Biochemist: The target is a HEAT repeat domain-containing protein from Pantoea, possibly just one domain of it: MQNRVLEKLMLLAIDNAPEVRSAAATGFGEANVKSSRIIDALLQLTDDNSASVRAAAAIALGKLSKT

The starting binder is a nanobody, numbered sequentially along its chain: QVQLVESGGGLVQAGGSLRLSCAVSGRTSRIASTGWFRQAPGKEREFVATIHSIFDITLYADSVKGRFTISRDTAKNMVFLQMNSLKIEDTALYYCAVLLATRGGLSEEAEEYVYWGQGTQVTVSS

Modelled complex:
Amino acid sequence: MQNRVLEKLMLLAIDNAPEVRSAAATGFGEANVKSSRIIDALLQLTDDNSASVRAAAAIALGKLSKT
Amino acid sequence: QVQLVESGGGLVQAGGSLRLSCAVSGRTSRIASTGWFRQAPGKEREFVATIHSIFDITLYADSVKGRFTISRDTAKNMVFLQMNSLKIEDTALYYCAVLLATRGGLSEEAEEYVYWGQGTQVTVSS
Repeated sequence: MQNRVLEKLMLLAIDNAPEVRSAAATGFGEANVKSSRIIDALLQLTDDNSASVRAAAAIALGKLSKT
Repeated sequence: QVQLVESGGGLVQAGGSLRLSCAVSGRTSRIASTGWFRQAPGKEREFVATIHSIFDITLYADSVKGRFTISRDTAKNMVFLQMNSLKIEDTALYYCAVLLATRGGLSEEAEEYVYWGQGTQVTVSS
């Protein structure tokens, strides 16, 4: 996974639109990069005001917990 | 439950510098960003700067760009505001404040910030 892609996903994870943040969370899970920063970002998104963002973050964390 | 304690305020001559510190404690894992606001007597609270807790993304008010720098030390749970080239107009009570992840990632709007410090006074003299 290219660093430019991960950096863009990080910006999208703090977008004002919940559907964009949800897509960023999904993207983190699909990228399957197990860095502490991405895991911390996903953990923060599990506290998001939007249910769809929280759900996407939970699924992504589950994907990243696999070996 | 987040507690914020500001320090570093004081009296300084115009053109001088000060560094404000914000010590953040409590349940810090939910903090999306930490910002600085200021309020002069008789005026509304004004946005100064904010920094994201994870991504090193910053926003500044136009009035302080190039003069003020916000930074953080994650290991110490500290956020700093370096204020250079101070002007008389910078005289105010400076507050740090926390935006929780439930509210979003970054904001210039004071109404979005949930926990506030008690403030530290900065007075710039001629």

How does it sit on the target?

Structural biologist: The modelling cannot place it with any confidence. All structures here are computed, and every verdict on binding is a prediction from a modelled interface, not a measurement.

Biochemist: Is S29L/F55Y a neutral change as far as binding goes?

Structural biologist: No, it is predicted to be detrimental. It puts a greasy side chain into CDR1 and adds a hydroxyl to a CDR2 ring. Neither version settles into a reliable pose, so contacts cannot explain the drop. We keep the starting design.

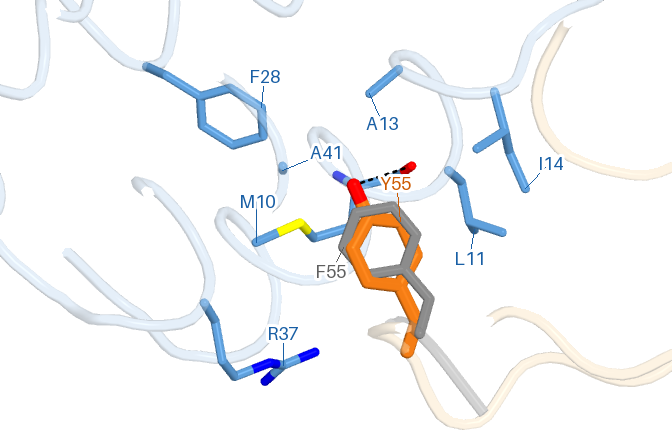
F55Y near target Met10, Ile14 and Phe28, with the old side chain gray, the new one orange and target residues blue. In every panel, a dashed line is a polar contact in that particular model; only those that persist from model to model count as bonds in the text.

Biochemist: Is A32T/S53T/E111K worth synthesizing for tighter binding?

Structural biologist: Likely so: predicted binding improves, and this becomes the best design so far. A pose emerges, with Thr32 in CDR1 and Thr53 in CDR2 both brushing the target's Gln44. Lys111 in CDR3 has no lasting contact. The slightly larger threonines may help seat the loops, but the three mutations share the credit.

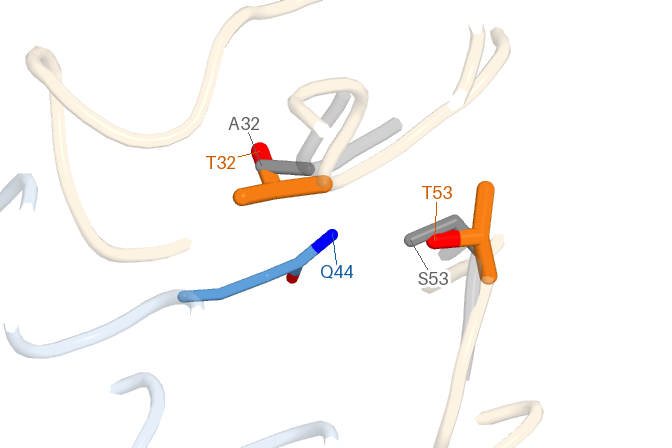
S53T and A32T beside target Gln44.

Biochemist: Would you expect T102N/L106M to help the binder engage?

Structural biologist: Yes, the models say it should, and both CDR3 mutations are carried forward. Asn102 keeps a backbone hydrogen bond to target Asn49, though Thr102's backbone-to-backbone bond goes. Met106 rests against target Ile14 as leucine did, and its flexibility may give a better fit. However, the binder's Phe55 loses target Phe28, and its Ile57 loses Met10 and Ile14, so the contacts don't readily explain the gain.

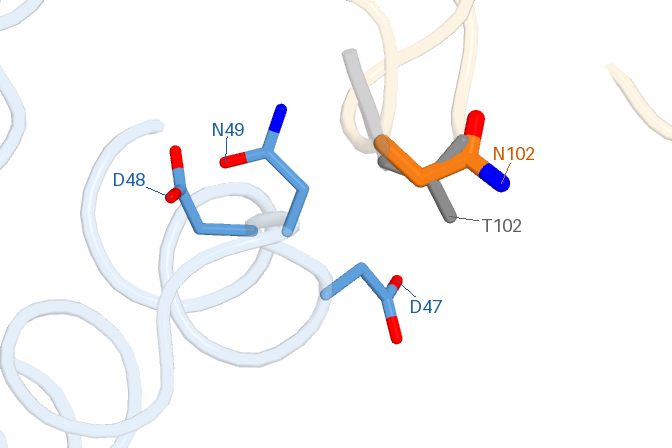
T102N beside target Asp47, Asp48 and Asn49.

Biochemist: Would R30S/D56E be a step backward?

Structural biologist: More like standing still, by prediction, so neither is adopted. Arg30 in CDR1 forms a salt bridge with target Asp47, whereas serine only grazes Asp47 and Gln44. In CDR2, Glu56 gives up aspartate's faint contact with target Arg37. Either the bridge matters little here or the second mutation offsets its loss.

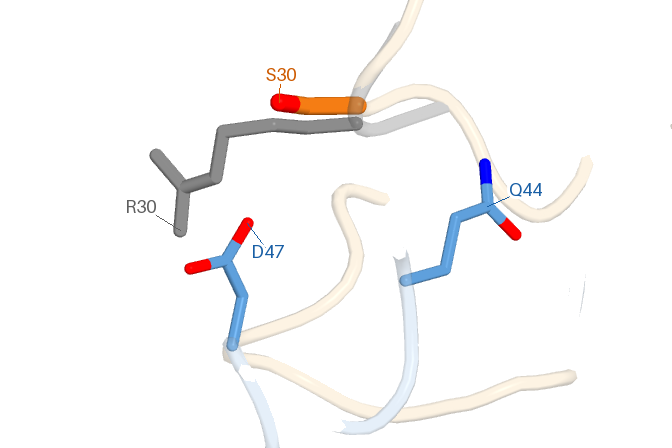
R30S with target Gln44 and Asp47.

Biochemist: Does T53L/D56E improve binding, or is it a liability?

Structural biologist: It improves predicted binding, giving a new best design so far. Leu53 and Glu56 shed their predecessors' light contacts with target Gln44 and Arg37, but their neighbors gain. Phe55 now meets target Ala13, although it loses a backbone hydrogen bond to Arg37, and Ile57 regains target Ile14. I infer that CDR2 settles better against this hydrophobic surface.

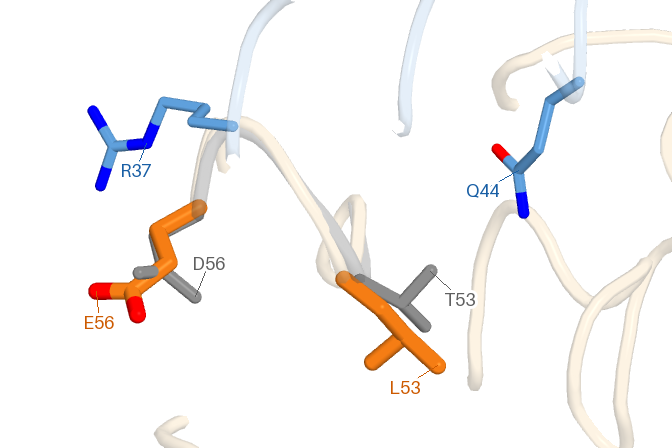
T53L and D56E with target Arg37 and Gln44.

Biochemist: Is R30S/N102S neutral for binding?

Structural biologist: No, it comes out as detrimental in the models and is dropped. Ser30 forfeits both arginine's packing and its salt bridge with target Asp47. Ser102 skims Asp47 and Asn49 just as asparagine does. The lost charge pair is the visible suspect, though R30S also appears in an earlier neutral pair.

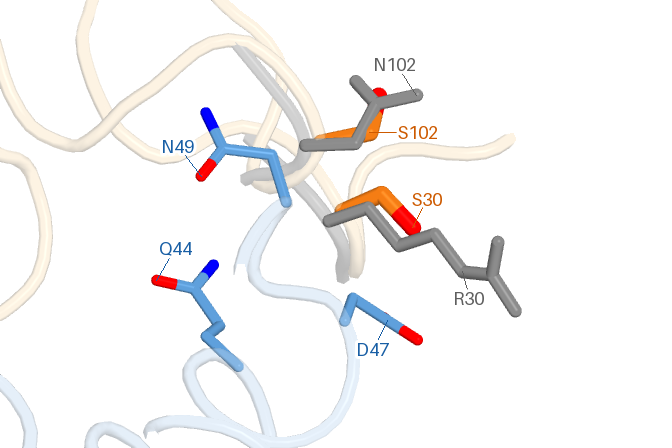
R30S and N102S with target Gln44, Asp47 and Asn49.

Biochemist: Is A110E/E112K worth making if I want a tighter binder?

Structural biologist: Probably, since computed binding improves, and we carry both forward. Neither CDR3 position holds a steady contact beforehand. Afterward Glu110 still has none, and Lys112 just reaches target Asn16. That explains little, although rearranging the charges might favor a useful loop shape.

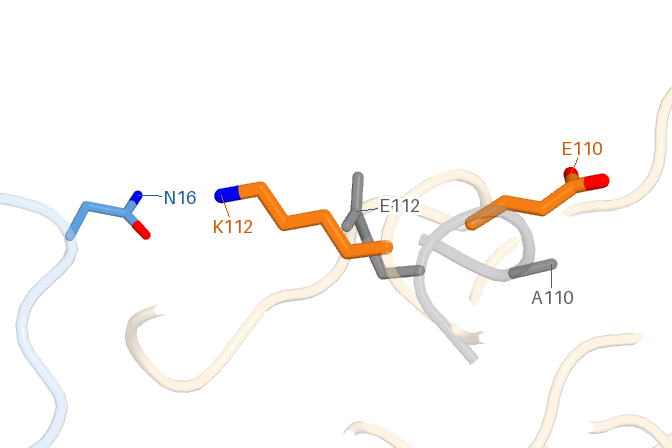
E112K and A110E with target Asn16.

Biochemist: Should S29N/R103A/E109D help engagement?

Structural biologist: No, it is expected to hinder it badly, so we set it aside. Asn29 preserves serine's backbone hydrogen bond to target Gln44, position 109 stays out of contact, and the binder's Asn102 even gains a backbone bond to target Asn49. Ala103 loses only arginine's slight touch on Asn49. Removing a positive charge near target Asp47 and Asp48 might matter, but the contacts don't account for so large a fall.

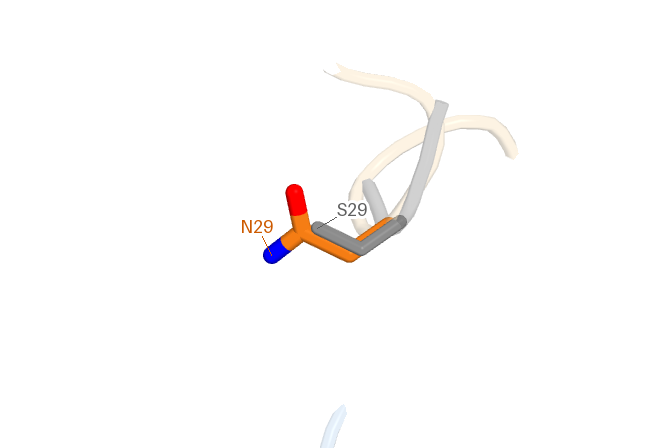
S29N, with no target residue close enough to be drawn.

Biochemist: Would I54W/G105D set this binder back?

Structural biologist: Yes, predicted binding worsens sharply, and the pose becomes unreliable. Ile54 in CDR2 nestles among target Arg37, Asp40, Ala41 and Gln44, with a backbone hydrogen bond to Arg37. Tryptophan may be too big for that spot. Gly105 in CDR3 lies by target Ile14, Asp15 and Arg21, where aspartate could crowd the surface or repel Asp15. We keep neither.

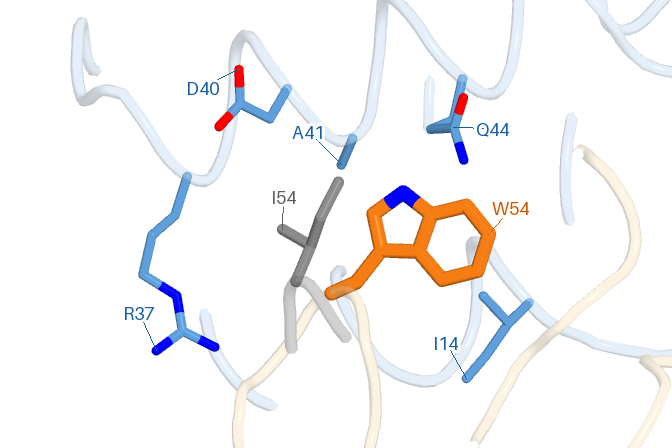
I54W among target Ile14, Arg37, Asp40, Ala41 and Gln44.

Biochemist: Is I31V/T58P an improvement or a liability?

Structural biologist: A serious liability in the prediction, and it is discarded. Val31 in CDR1 loses isoleucine's backbone hydrogen bond to target Gln44, leaving a glancing contact. Position 58 has no steady contact either way, but neighboring Ile57 lets go of target Met10. Proline restricts the backbone and lacks an amide hydrogen, so it may distort CDR2.

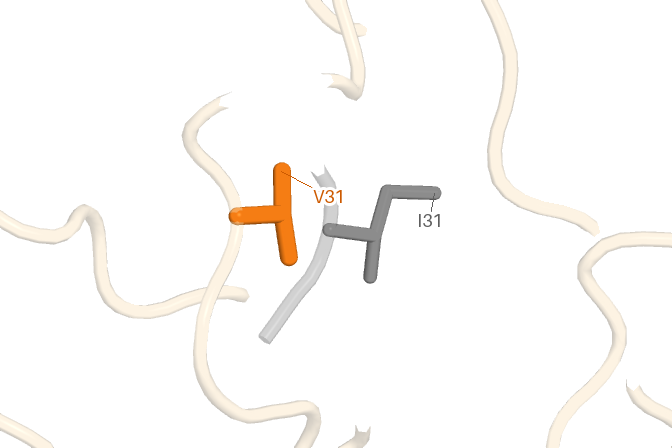
I31V, with no target residue near enough to be shown.

Biochemist: Does R30A/I57L leave binding unchanged?

Structural biologist: No, it is predicted to be highly detrimental and goes no further. Ala30 cannot form the salt bridge to target Asp47 and merely brushes Gln44. Ile57 spans target Met10, Leu11 and Ile14, while leucine retains only Leu11. The two are equally large, so branching seems to matter, but both loops lose something here.

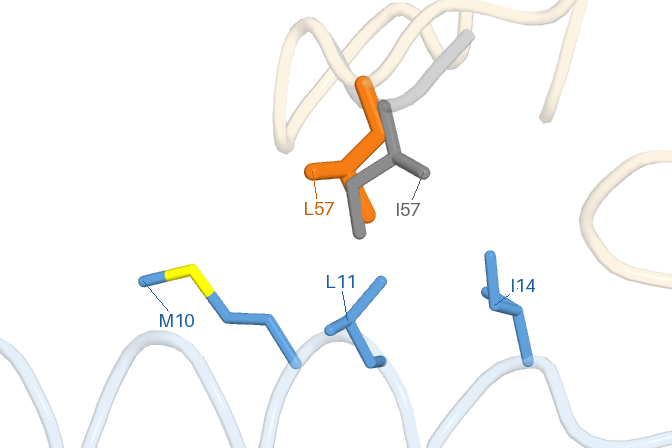
I57L with target Met10, Leu11 and Ile14.

Biochemist: Would I31V/N102H be worth synthesizing?

Structural biologist: Probably not; predicted binding looks unchanged, and the best design so far stands. This time Val31 keeps the backbone hydrogen bond to target Gln44. His102, like asparagine, only skirts target Asp47, Asp48 and Asn49. Valine's apparent tolerance makes proline the likelier culprit in I31V/T58P.

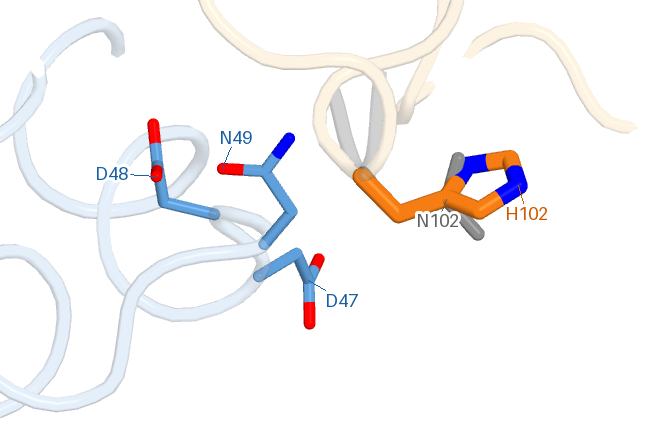
N102H beside target Asp47, Asp48 and Asn49.

Biochemist: Do you expect E56D/K112I to help it engage the target?

Structural biologist: No, the models suggest it hinders engagement, so Glu56 and Lys112 stay. Asp56 gains a salt bridge to target Arg37 where glutamate has no steady partner, while Ile112 loses lysine's light contact with target Asn16. An exposed hydrophobic side chain might be costly. Whatever the cause, a new salt bridge doesn't guarantee a better design.

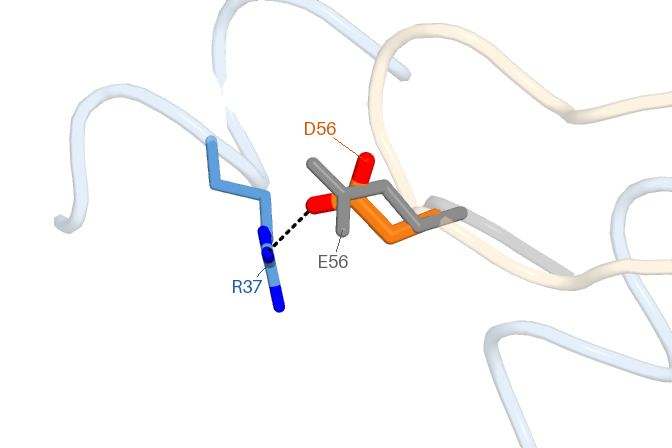
E56D with target Arg37.

Biochemist: Is N102S/R103G a step backward?

Structural biologist: Yes, a long one by prediction, and we leave it. Ser102 trades asparagine's loose contacts for a backbone hydrogen bond to target Asn49, while Gly103 loses arginine's slight contact with that residue. Both variants lacking Arg103 fare very poorly, hinting that its charge or its influence on loop shape matters, though neither changes it alone.

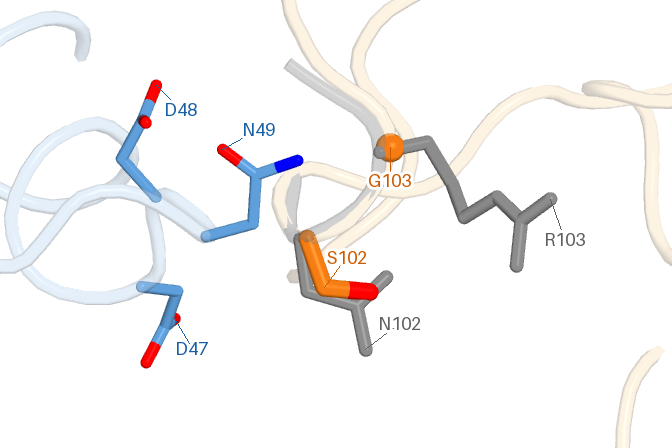
N102S and R103G near target Asp47, Asp48 and Asn49.

Biochemist: Does G104E/K112T improve binding or harm it?

Structural biologist: It does severe harm to modelled binding and is rejected, with no dependable pose left. Gly104 in CDR3 lies close to target Arg21, Asp48 and Asn49, so glutamate adds bulk and a negative charge beside an aspartate. Thr112 also replaces the lysine that reaches target Asn16, so the blame can't be divided.

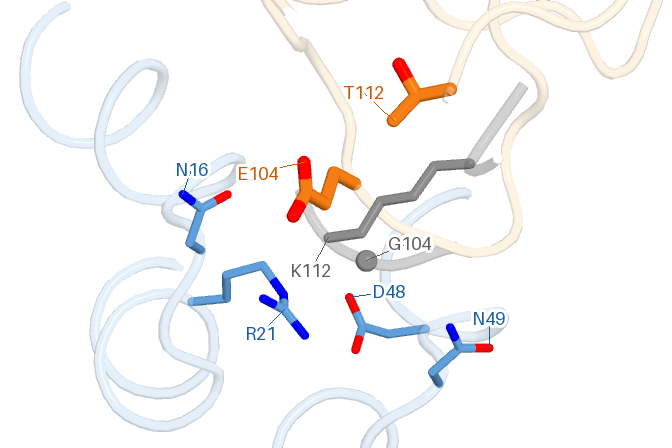
G104E and K112T with target Asn16, Arg21, Asp48 and Asn49.

Biochemist: Is I31L/T32E a neutral change?

Structural biologist: No, the prediction is strongly detrimental, and we keep the existing CDR1. Ile31 makes its backbone hydrogen bond to target Gln44, and Thr32 sits against the same residue. The variant can't be placed confidently. Both replacements remove branching next to the backbone, and a longer, charged glutamate may fit poorly against Gln44.

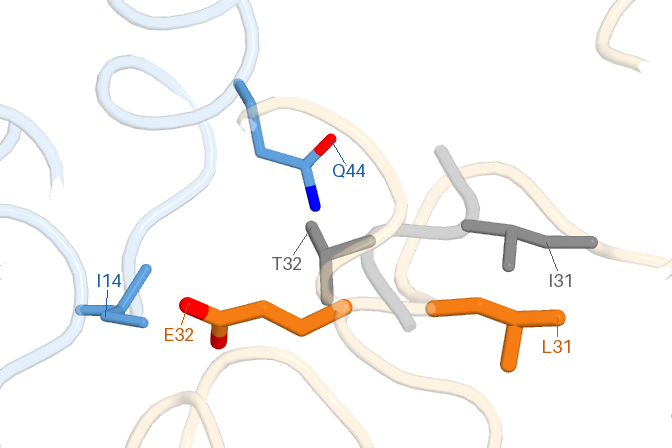
I31L and T32E with target Ile14 and Gln44.

Biochemist: Is R30N/I57M worth making for tighter binding?

Structural biologist: No, it is predicted to bind worse, so it isn't kept. Asn30 reduces the salt bridge with target Asp47 to a hydrogen bond. Met57 holds target Leu11 and Ile14 but misses Met10. Both preserve more than their counterparts in R30A/I57L, which fits the smaller penalty.

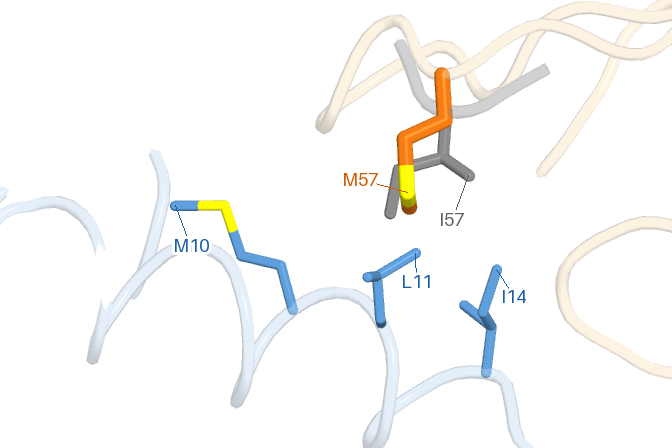
I57M with target Met10, Leu11 and Ile14.

Biochemist: Would you expect N102R/G104K to aid engagement?

Structural biologist: No, computed binding falls steeply and the pose becomes uncertain, so this is dropped too. Asn102 and Gly104 lightly contact the target loop carrying Asp48 and Asn49. Positive charges might seem suited to it, but target Arg21 is also near. Since both glutamate and lysine at 104 accompany a lost pose, I suspect limited room or a need for glycine's flexibility.

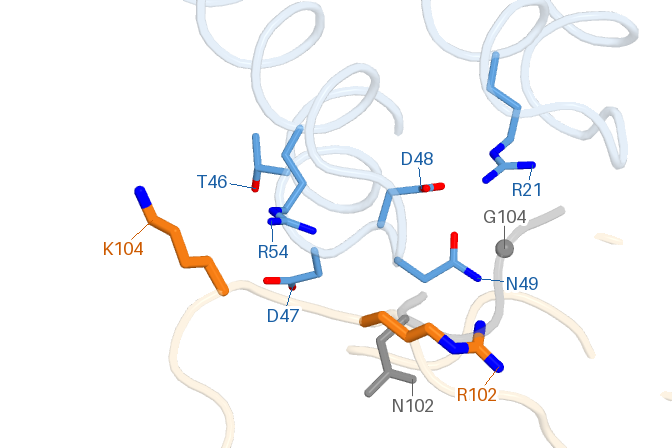
N102R and G104K, laid onto the earlier design's pose, with target Arg21, Thr46, Asp47, Asp48, Asn49 and Arg54.

Biochemist: Which design comes out best overall?

Structural biologist: The one from the seventh round, carrying A32T/S53L/D56E/T102N/L106M/A110E/E111K/E112K relative to the start. It is predicted to bind far better than the starting design, with a moderately confident interface.

Its sequence is: QVQLVESGGGLVQAGGSLRLSCAVSGRTSRITSTGWFRQAPGKEREFVATIHLIFEITLYADSVKGRFTISRDTAKNMVFLQMNSLKIEDTALYYCAVLLANRGGMSEEEKKYVYWGQGTQVTVSS

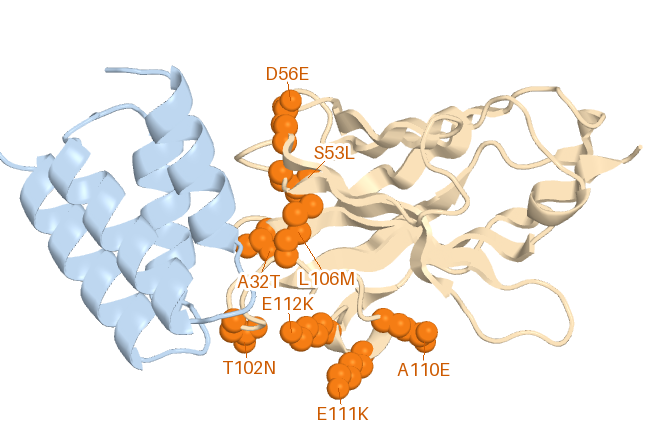
The final complex, with the target pale blue, the binder pale orange and side chains differing from the start as orange spheres.

Biochemist: So what does this target want from a binder?

Structural biologist: The predictions favor hydrophobic cover for its helical face. The binder's Phe55 lies against target Met10, Ala13, Ile14, Phe28 and Ala41, while Ile57 spans Met10, Leu11 and Ile14. His52 and Met106 also enclose target Ile14, with Met106 adding a backbone-to-backbone hydrogen bond. A compact isoleucine at binder position 54 fits by target Ala41, and both it and Phe55 make backbone hydrogen bonds to target Arg37.

On the polar side, target Gln44 takes backbone hydrogen bonds from the binder's Ser29 and Ile31, and packing from its small Thr32 and Ala101. Target Asp47 is best paired with arginine at binder position 30.

The models also favor keeping the binder's Arg103, Gly104, Gly105 and Lys112. They disfavor great bulk at 54, leucine or methionine at 57, proline at 58, glutamate at 32 and charged side chains replacing those glycines. Because the mutations always come in groups, each of these preferences remains an inference.